Scientist: The target is non-specific lipid-transfer protein-like 1 from Caenorhabditis elegans: MAFKSDVIFEEIKERIATDKEMVKKVGTSFRMTIAGADGKTKVWTIDAKSDTPYVGDDSSRPVEIEINIKDSDFIAIAAGKMKPDQAFMQGKMKLKGNIAKAMKLRTILDPKMLKAKL

The starting nanobody, numbered sequentially along its chain, is: QVQLVESGGGVVQPGRSLRLSCAASGFTSIDRIDGWYRQAPGKQRELVASIVADTGETNYADSVKGRFTISRDNSKNTMYLQMNSLKPEDTAVYYCATLYSDRGVLRRYWGQGTQVTVSS

The two are predicted to dock like this:
Amino acid sequence: MAFKSDVIFEEIKERIATDKEMVKKVGTSFRMTIAGADGKTKVWTIDAKSDTPYVGDDSSRPVEIEINIKDSDFIAIAAGKMKPDQAFMQGKMKLKGNIAKAMKLRTILDPKMLKAKL
Amino acid sequence: QVQLVESGGGVVQPGRSLRLSCAASGFTSIDRIDGWYRQAPGKQRELVASIVADTGETNYADSVKGRFTISRDNSKNTMYLQMNSLKPEDTAVYYCATLYSDRGVLRRYWGQGTQVTVSS
Repeated sequence: MAFKSDVIFEEIKERIATDKEMVKKVGTSFRMTIAGADGKTKVWTIDAKSDTPYVGDDSSRPVEIEINIKDSDFIAIAAGKMKPDQAFMQGKMKLKGNIAKAMKLRTILDPKMLKAKL
Repeated sequence: QVQLVESGGGVVQPGRSLRLSCAASGFTSIDRIDGWYRQAPGKQRELVASIVADTGETNYADSVKGRFTISRDNSKNTMYLQMNSLKPEDTAVYYCATLYSDRGVLRRYWGQGTQVTVSS
């Protein structure tokens, strides 16, 4: 099952690997569970906290923040059509963990960097 | 026991201003997002403005951008909605809400609502 968000996560993976200032600014770790239109899910881990930053499918890595979001809503954020704080307030993102750290999604899902990959 | 109490609603003429207040009690953490929603008769409740309590970052619905301002007074654990240049279409019940992490679990709380009516 192909998720539209896959290309965005691959871009985040490249940016995490090459942009040390972004990693430092983010400074936390996420497990992102993406729900497809058919109800199936895909899980990504984004670790910008440890000494070895990582983006991938290794769910054994501990994370500080757990997010559940539909593929379509994730894309809306990456396209700049919706801000992460709006998504939280409207119930489009489920969160387990600290809200202030979760807002680092603004840095990770910056439409200035990601919109072209859609 | 988290409680949110709105005040400041009323009847005003078009072009005038109102300031809504929302006093929060039962928690003091700033790890939360505060917001104002409104619901006009026969319409769905819509998010009007939000503010991340920790950082002060705000977001607004397009229909109120430039006219409404959300703010917080952390010393009073109170949020505000300054509503300028009010229009008849701003008529609605306004609800404050907070979304905060309680021991890692996200919880949403609502106030009782306050009526804002803009008419000549």

Colleague: Every structure and binding outcome here comes from computation, not experiment.

Scientist: The first swap is Y100L, in the binder's CDR3, where Tyr100 only grazes target Ile99. How is affinity expected to change?

Colleague: It increases slightly, making this the running best. Leucine also just grazes Ile99, so the contacts don't explain the gain.

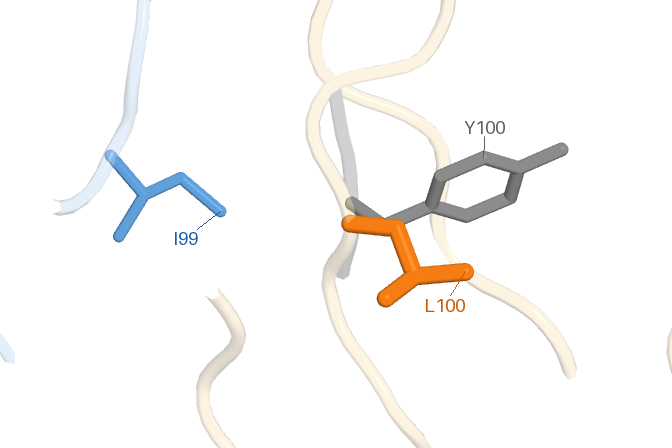
Y100L beside target Ile99, with the old side chain gray, the new one orange and the target blue. Dashes in these pictures mark polar contacts in a single prediction; only those that persist from model to model count as bonds in the text.

Scientist: Val52 in CDR2 has no steady target contact. With V52G, would the complex be more or less stable?

Colleague: About equally stable in the prediction, so valine stays. Glycine brushes target Asp85, and binder Thr55 gains a hydrogen bond to target Arg106. Valine apparently contributes little in this pose.

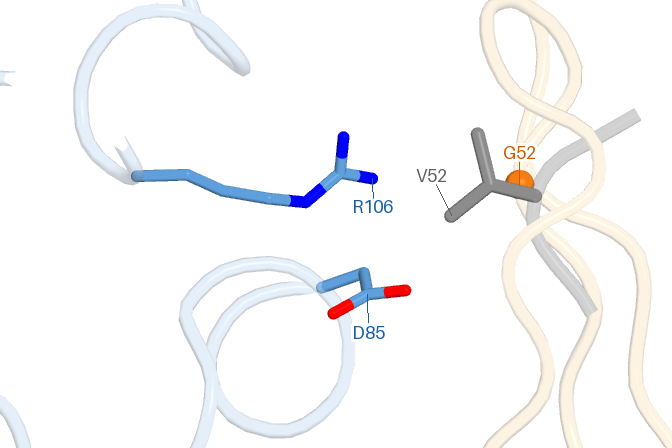
V52G with target Asp85 and Arg106.

Scientist: Ser101 in CDR3 hydrogen-bonds to the target's Gly97 backbone and rests against Ile99. Would S101N be a step backward?

Colleague: No, a predicted step forward, and it is kept. Asparagine retains both contacts while the pose shifts: binder Ile33 trades target Phe88 and Met89 for Met103, and framework Arg45 and Leu47 reach target Gln86 and Lys83. The gain may come from this reseating.

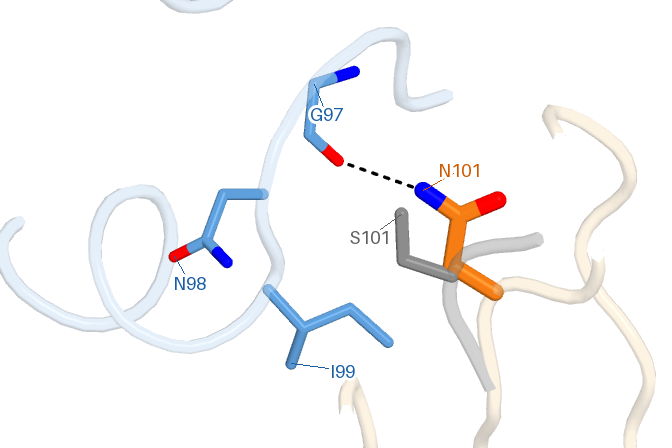
S101N with target Gly97, Asn98 and Ile99.

Scientist: Binder Leu100 hardly reaches target Ile99. Would L100V hurt binding?

Colleague: No real effect is expected, and leucine stays. Valine is equally peripheral, and contacts gained elsewhere may offset those lost.

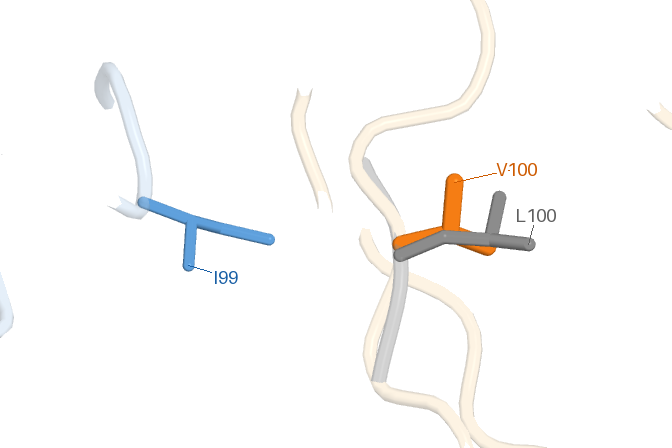
L100V beside target Ile99.

Scientist: Next is T28S/D31N/R108L. In CDR1, Thr28 has no steady partner, while Asp31 hydrogen-bonds to target Asn98 and the Ile99 backbone. CDR3's Arg108 bonds to the target's Phe88 backbone and lies against Met89. Does binding improve on the running best?

Colleague: No, predicted binding declines sharply. Asn31 keeps the backbone bond but loses the one to Asn98, Leu108 scarcely meets Met89, and the pose shifts. Lost hydrogen bonds may matter, but no single swap can be blamed.

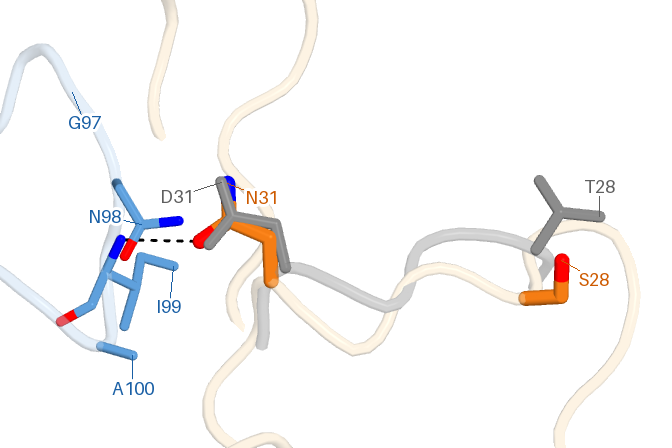
T28S/D31N with target Asn98, Ile99 and Ala100.

Scientist: R108S alone replaces that arginine beside target Phe88 and Met89. Does binding rise?

Colleague: No, it is predicted to stay flat, so arginine remains. Serine touches Met89 and hydrogen-bonds to its backbone, suggesting that the long, positive side chain is dispensable.

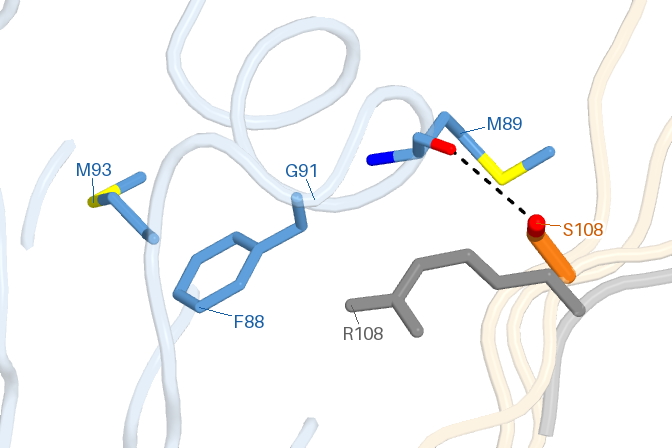
R108S with target Phe88 and Met89.

Scientist: D31V/L106I/R108K replaces the binder's hydrogen-bonding Asp31 and Arg108, plus Leu106, which sits against target Leu95 and Ile99. What is the expected affinity change?

Colleague: A large decrease. No reliable bound arrangement emerges, so there are no contacts to explain it.

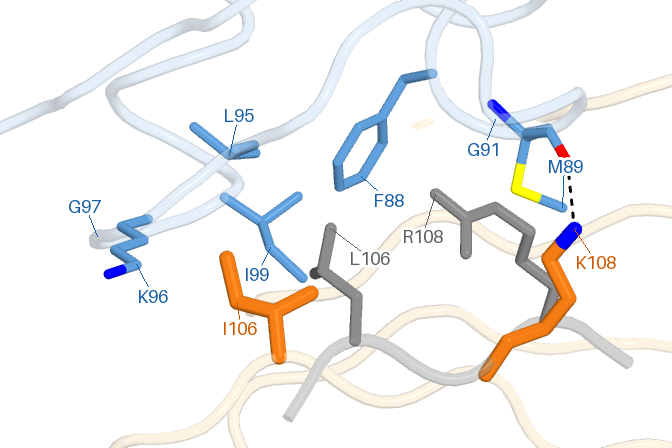
L106I/R108K with target Phe88, Met89, Leu95 and Ile99.

Scientist: Binder Ser50 hydrogen-bonds to target Asp85 and Arg106. In CDR3, Leu99 covers target Phe88, Met89 and Ile99, and Leu106 meets target Leu95 and Ile99. Would S50W/L99W/L106M make the complex more or less stable?

Colleague: Less stable, as modelled. Trp50 still bonds to Asp85, and Trp99 and Met106 both reach Phe88, but framework Arg45 and Leu47 lose contacts. The added bulk may unseat that side of the binder.

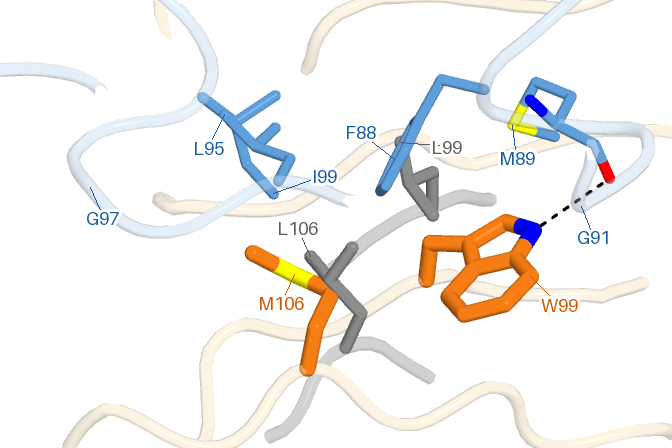
L99W/L106M with target Phe88, Met89, Leu95 and Ile99.

Scientist: Ile33 in CDR1 nestles against target Ile99 and Met103. Would I33G set the binder back?

Colleague: Yes, predicted binding worsens greatly. Glycine only skims target Phe88, Met89 and Ile99, and the pose moves. Removing the side chain probably leaves this hydrophobic surface poorly covered.

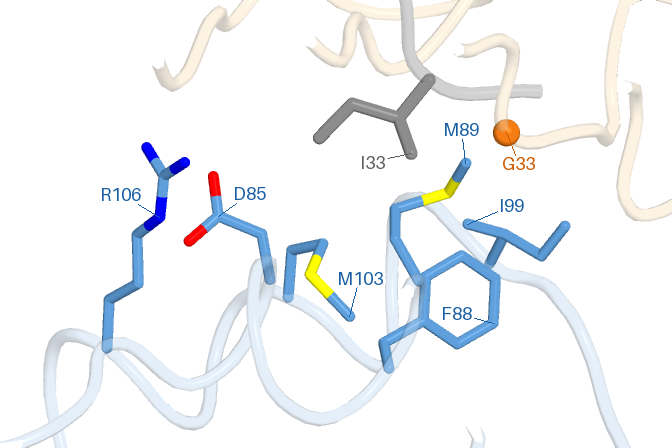
I33G with target Phe88, Met89, Ile99 and Met103.

Scientist: In the running best, Val52 now touches target Ala100 and Met103. Would V52M hurt how the binder sticks?

Colleague: Yes, it's predicted to hurt badly. Methionine additionally reaches target Ile99, but binder Ile33 loses Met103 and the framework contacts rearrange. Since glycine is tolerated in the earlier pose, crowding by the longer chain seems likely.

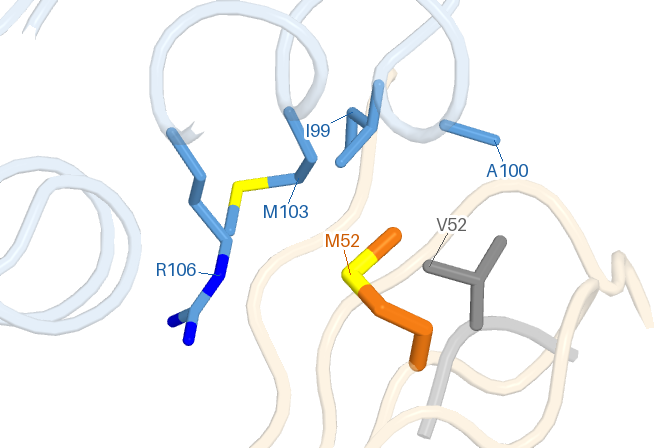
V52M with target Ile99, Ala100 and Met103.

Scientist: In CDR3, Asp102 and Gly104 lack steady partners, while Arg108 contacts target Phe88 and Met89. Does D102E/G104N/R108P bind better than the running best?

Colleague: Yes, computed binding improves, and all three swaps carry forward. Asn104 lies against target Lys96 and hydrogen-bonds to the Gly97 backbone, Pro108 keeps the Met89 contact, and binder Leu106 gains target Phe88. New contacts and a stiffer loop could both help, though no swap is isolated.

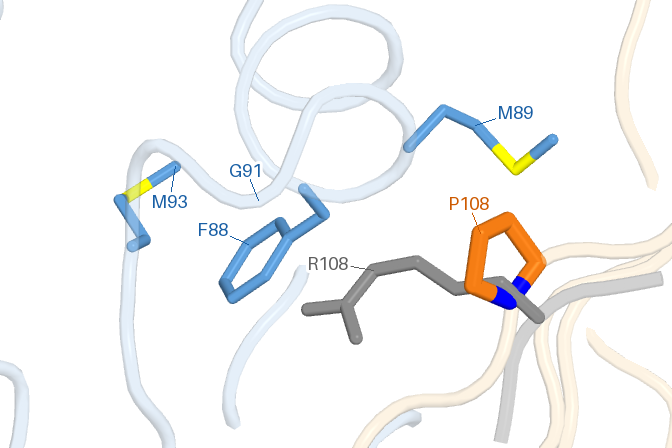
R108P with target Phe88 and Met89.

Scientist: Arg32 in CDR1 only brushes target Ile99. Does binding rise after R32V?

Colleague: No, it is predicted to fall. Valine brushes Ile99 too, while binder Leu99 loses its packing there. The effect may be indirect, through loop shape.

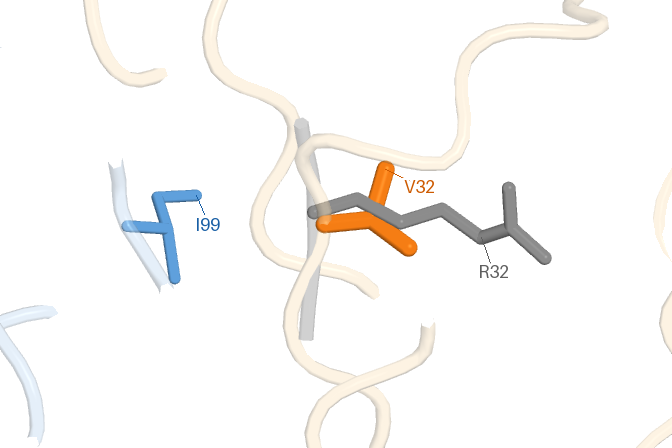
R32V beside target Ile99.

Scientist: Binder Pro108 rests on target Met89. What affinity change is expected from P108F?

Colleague: A large decrease. Phenylalanine still meets Met89, but binder Leu47 leaves target Lys83 and Asp85, and binder Glu57 loses its salt bridge to target Lys104. Given that arginine and serine fare alike, the broad ring may fit poorly, beyond any cost of losing proline.

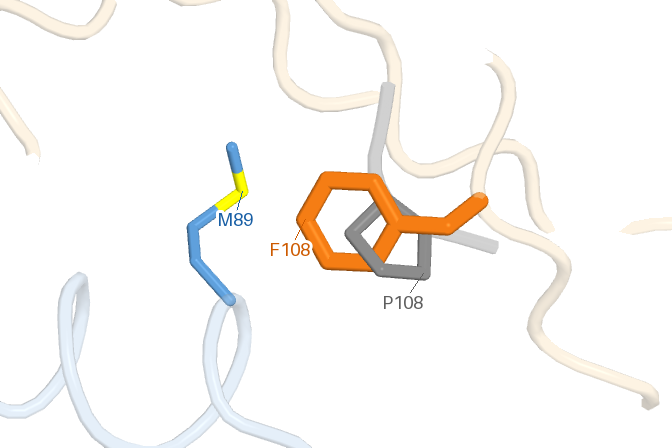
P108F beside target Met89.

Scientist: Binder Asn104 holds target Lys96 and Gly97, Leu106 covers target Phe88, Leu95 and Ile99, and Pro108 meets target Met89. With N104E/L106W/P108W, is the complex more or less stable?

Colleague: Far less stable, by prediction. Glu104 loses the Gly97 bond. Both tryptophans keep their predecessors' partners, but the pose shifts and binder Ile33 leaves target Ile99 and Met103. Excess bulk is a plausible contributor.

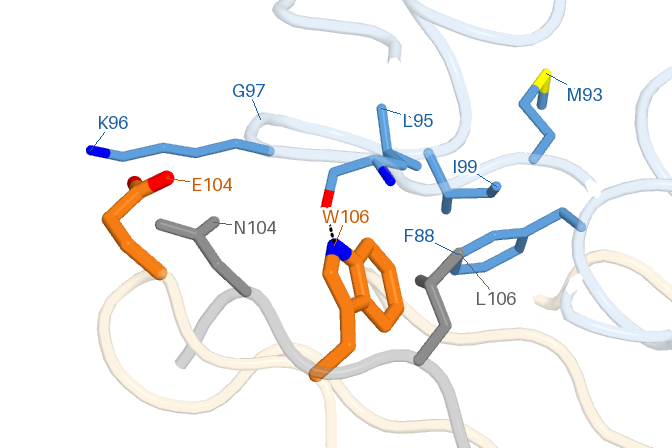
N104E/L106W with target Phe88, Leu95, Lys96 and Gly97.

Scientist: Back to binder Ile33, against target Ile99 and Met103. Would I33Y be a step backward?

Colleague: No, the prediction is more like standing still, so isoleucine stays. Tyrosine contacts target Met89 and Met103 and hydrogen-bonds to Asp85. Unlike glycine, it presumably still fills the space.

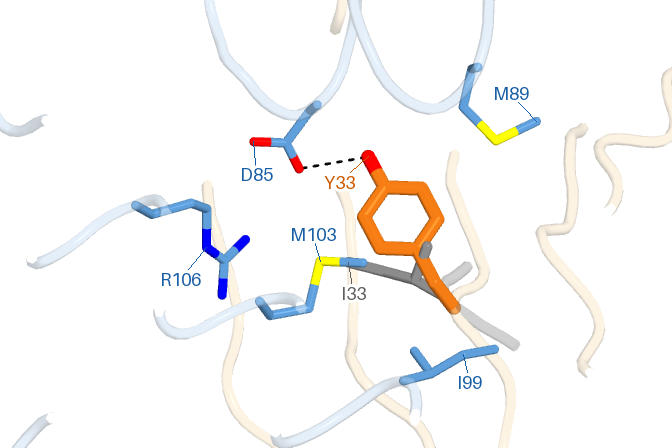
I33Y with target Asp85, Met89, Ile99 and Met103.

Scientist: Binder Arg32 and Thr98 graze target Ile99 and Met89 respectively, and binder Leu99 presses on both and on target Phe88. Would R32D/T98W/L99M hurt?

Colleague: Yes, it should hurt severely. Asp32 and Trp98 remain marginal, Met99 lacks the Ile99 contact, and the binder's Glu57 salt bridge disappears. Losing Arg32 may contribute, as R32V suggests.

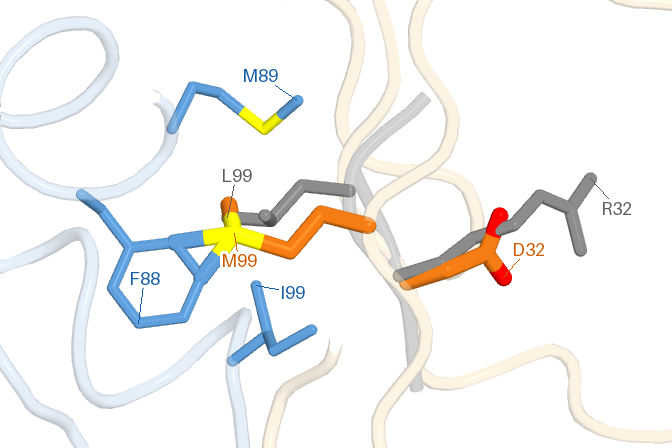
R32D/L99M with target Phe88, Met89 and Ile99.

Scientist: Binder Asn59 leans on target Arg106, Leu99 covers that same hydrophobic patch, and Asn101 bonds to target Gly97. Does N59Q/L99K/N101W improve on the running best?

Colleague: No, predicted binding declines steeply. In a shifted pose, Gln59 moves to target Lys83 and Asp85, Lys99 loses target Ile99, and Trp101 meets target Leu95 and Lys96 without the Gly97 bond. That lost bond and a charge on a greasy patch may both be costly.

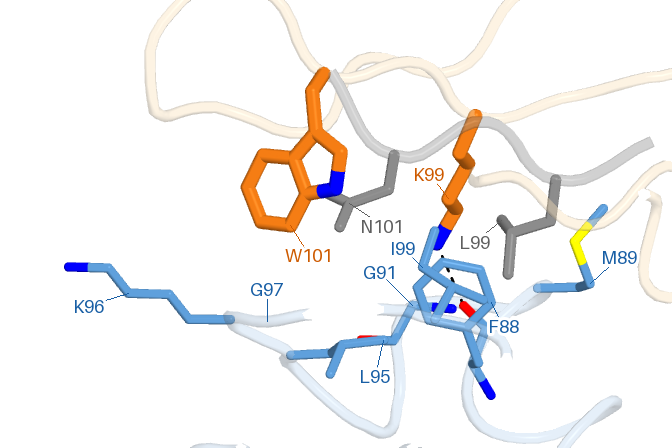
L99K/N101W with target Phe88, Met89, Leu95, Lys96 and Gly97.

Scientist: Which design comes out best overall?

Colleague: The one carrying Y100L/S101N/D102E/G104N/R108P, with a confidently modelled interface and far better predicted binding than the start: QVQLVESGGGVVQPGRSLRLSCAASGFTSIDRIDGWYRQAPGKQRELVASIVADTGETNYADSVKGRFTISRDNSKNTMYLQMNSLKPEDTAVYYCATLLNERNVLRPYWGQGTQVTVSS

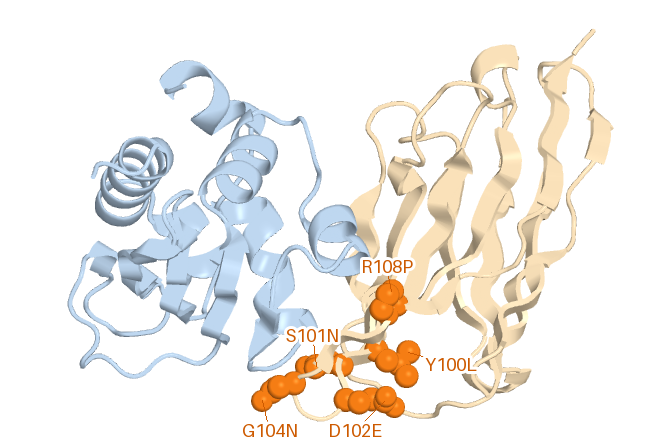
The final complex, with the target pale blue, the binder pale orange and changed side chains as orange spheres.

Scientist: What does this target want from a binder?

Colleague: The predictions favor hydrophobic cover over target Phe88, Met89, Leu95, Ile99 and Met103, supplied by binder Leu99, Leu106 and Ile33, where tyrosine also serves. Around that core they favor short polar side chains: binder Asn101 and Asn104 bonding to the target's Gly97 backbone, Asp31 to its Ile99 backbone, and Ser50 to its Asp85. The best design also keeps Glu57 paired with target Lys104, and framework Arg45 and Leu47 seated near target Gln86 and Lys83.

They favor compact residues at binder positions 52 and 108, here valine and proline, and disfavor methionine at 52, aromatic rings at 108, glycine at 33 and replacing Arg32. Every step introducing tryptophan fares worse, though always alongside other swaps, which suggests that extra local contact is worth little if it displaces the rest of the interface.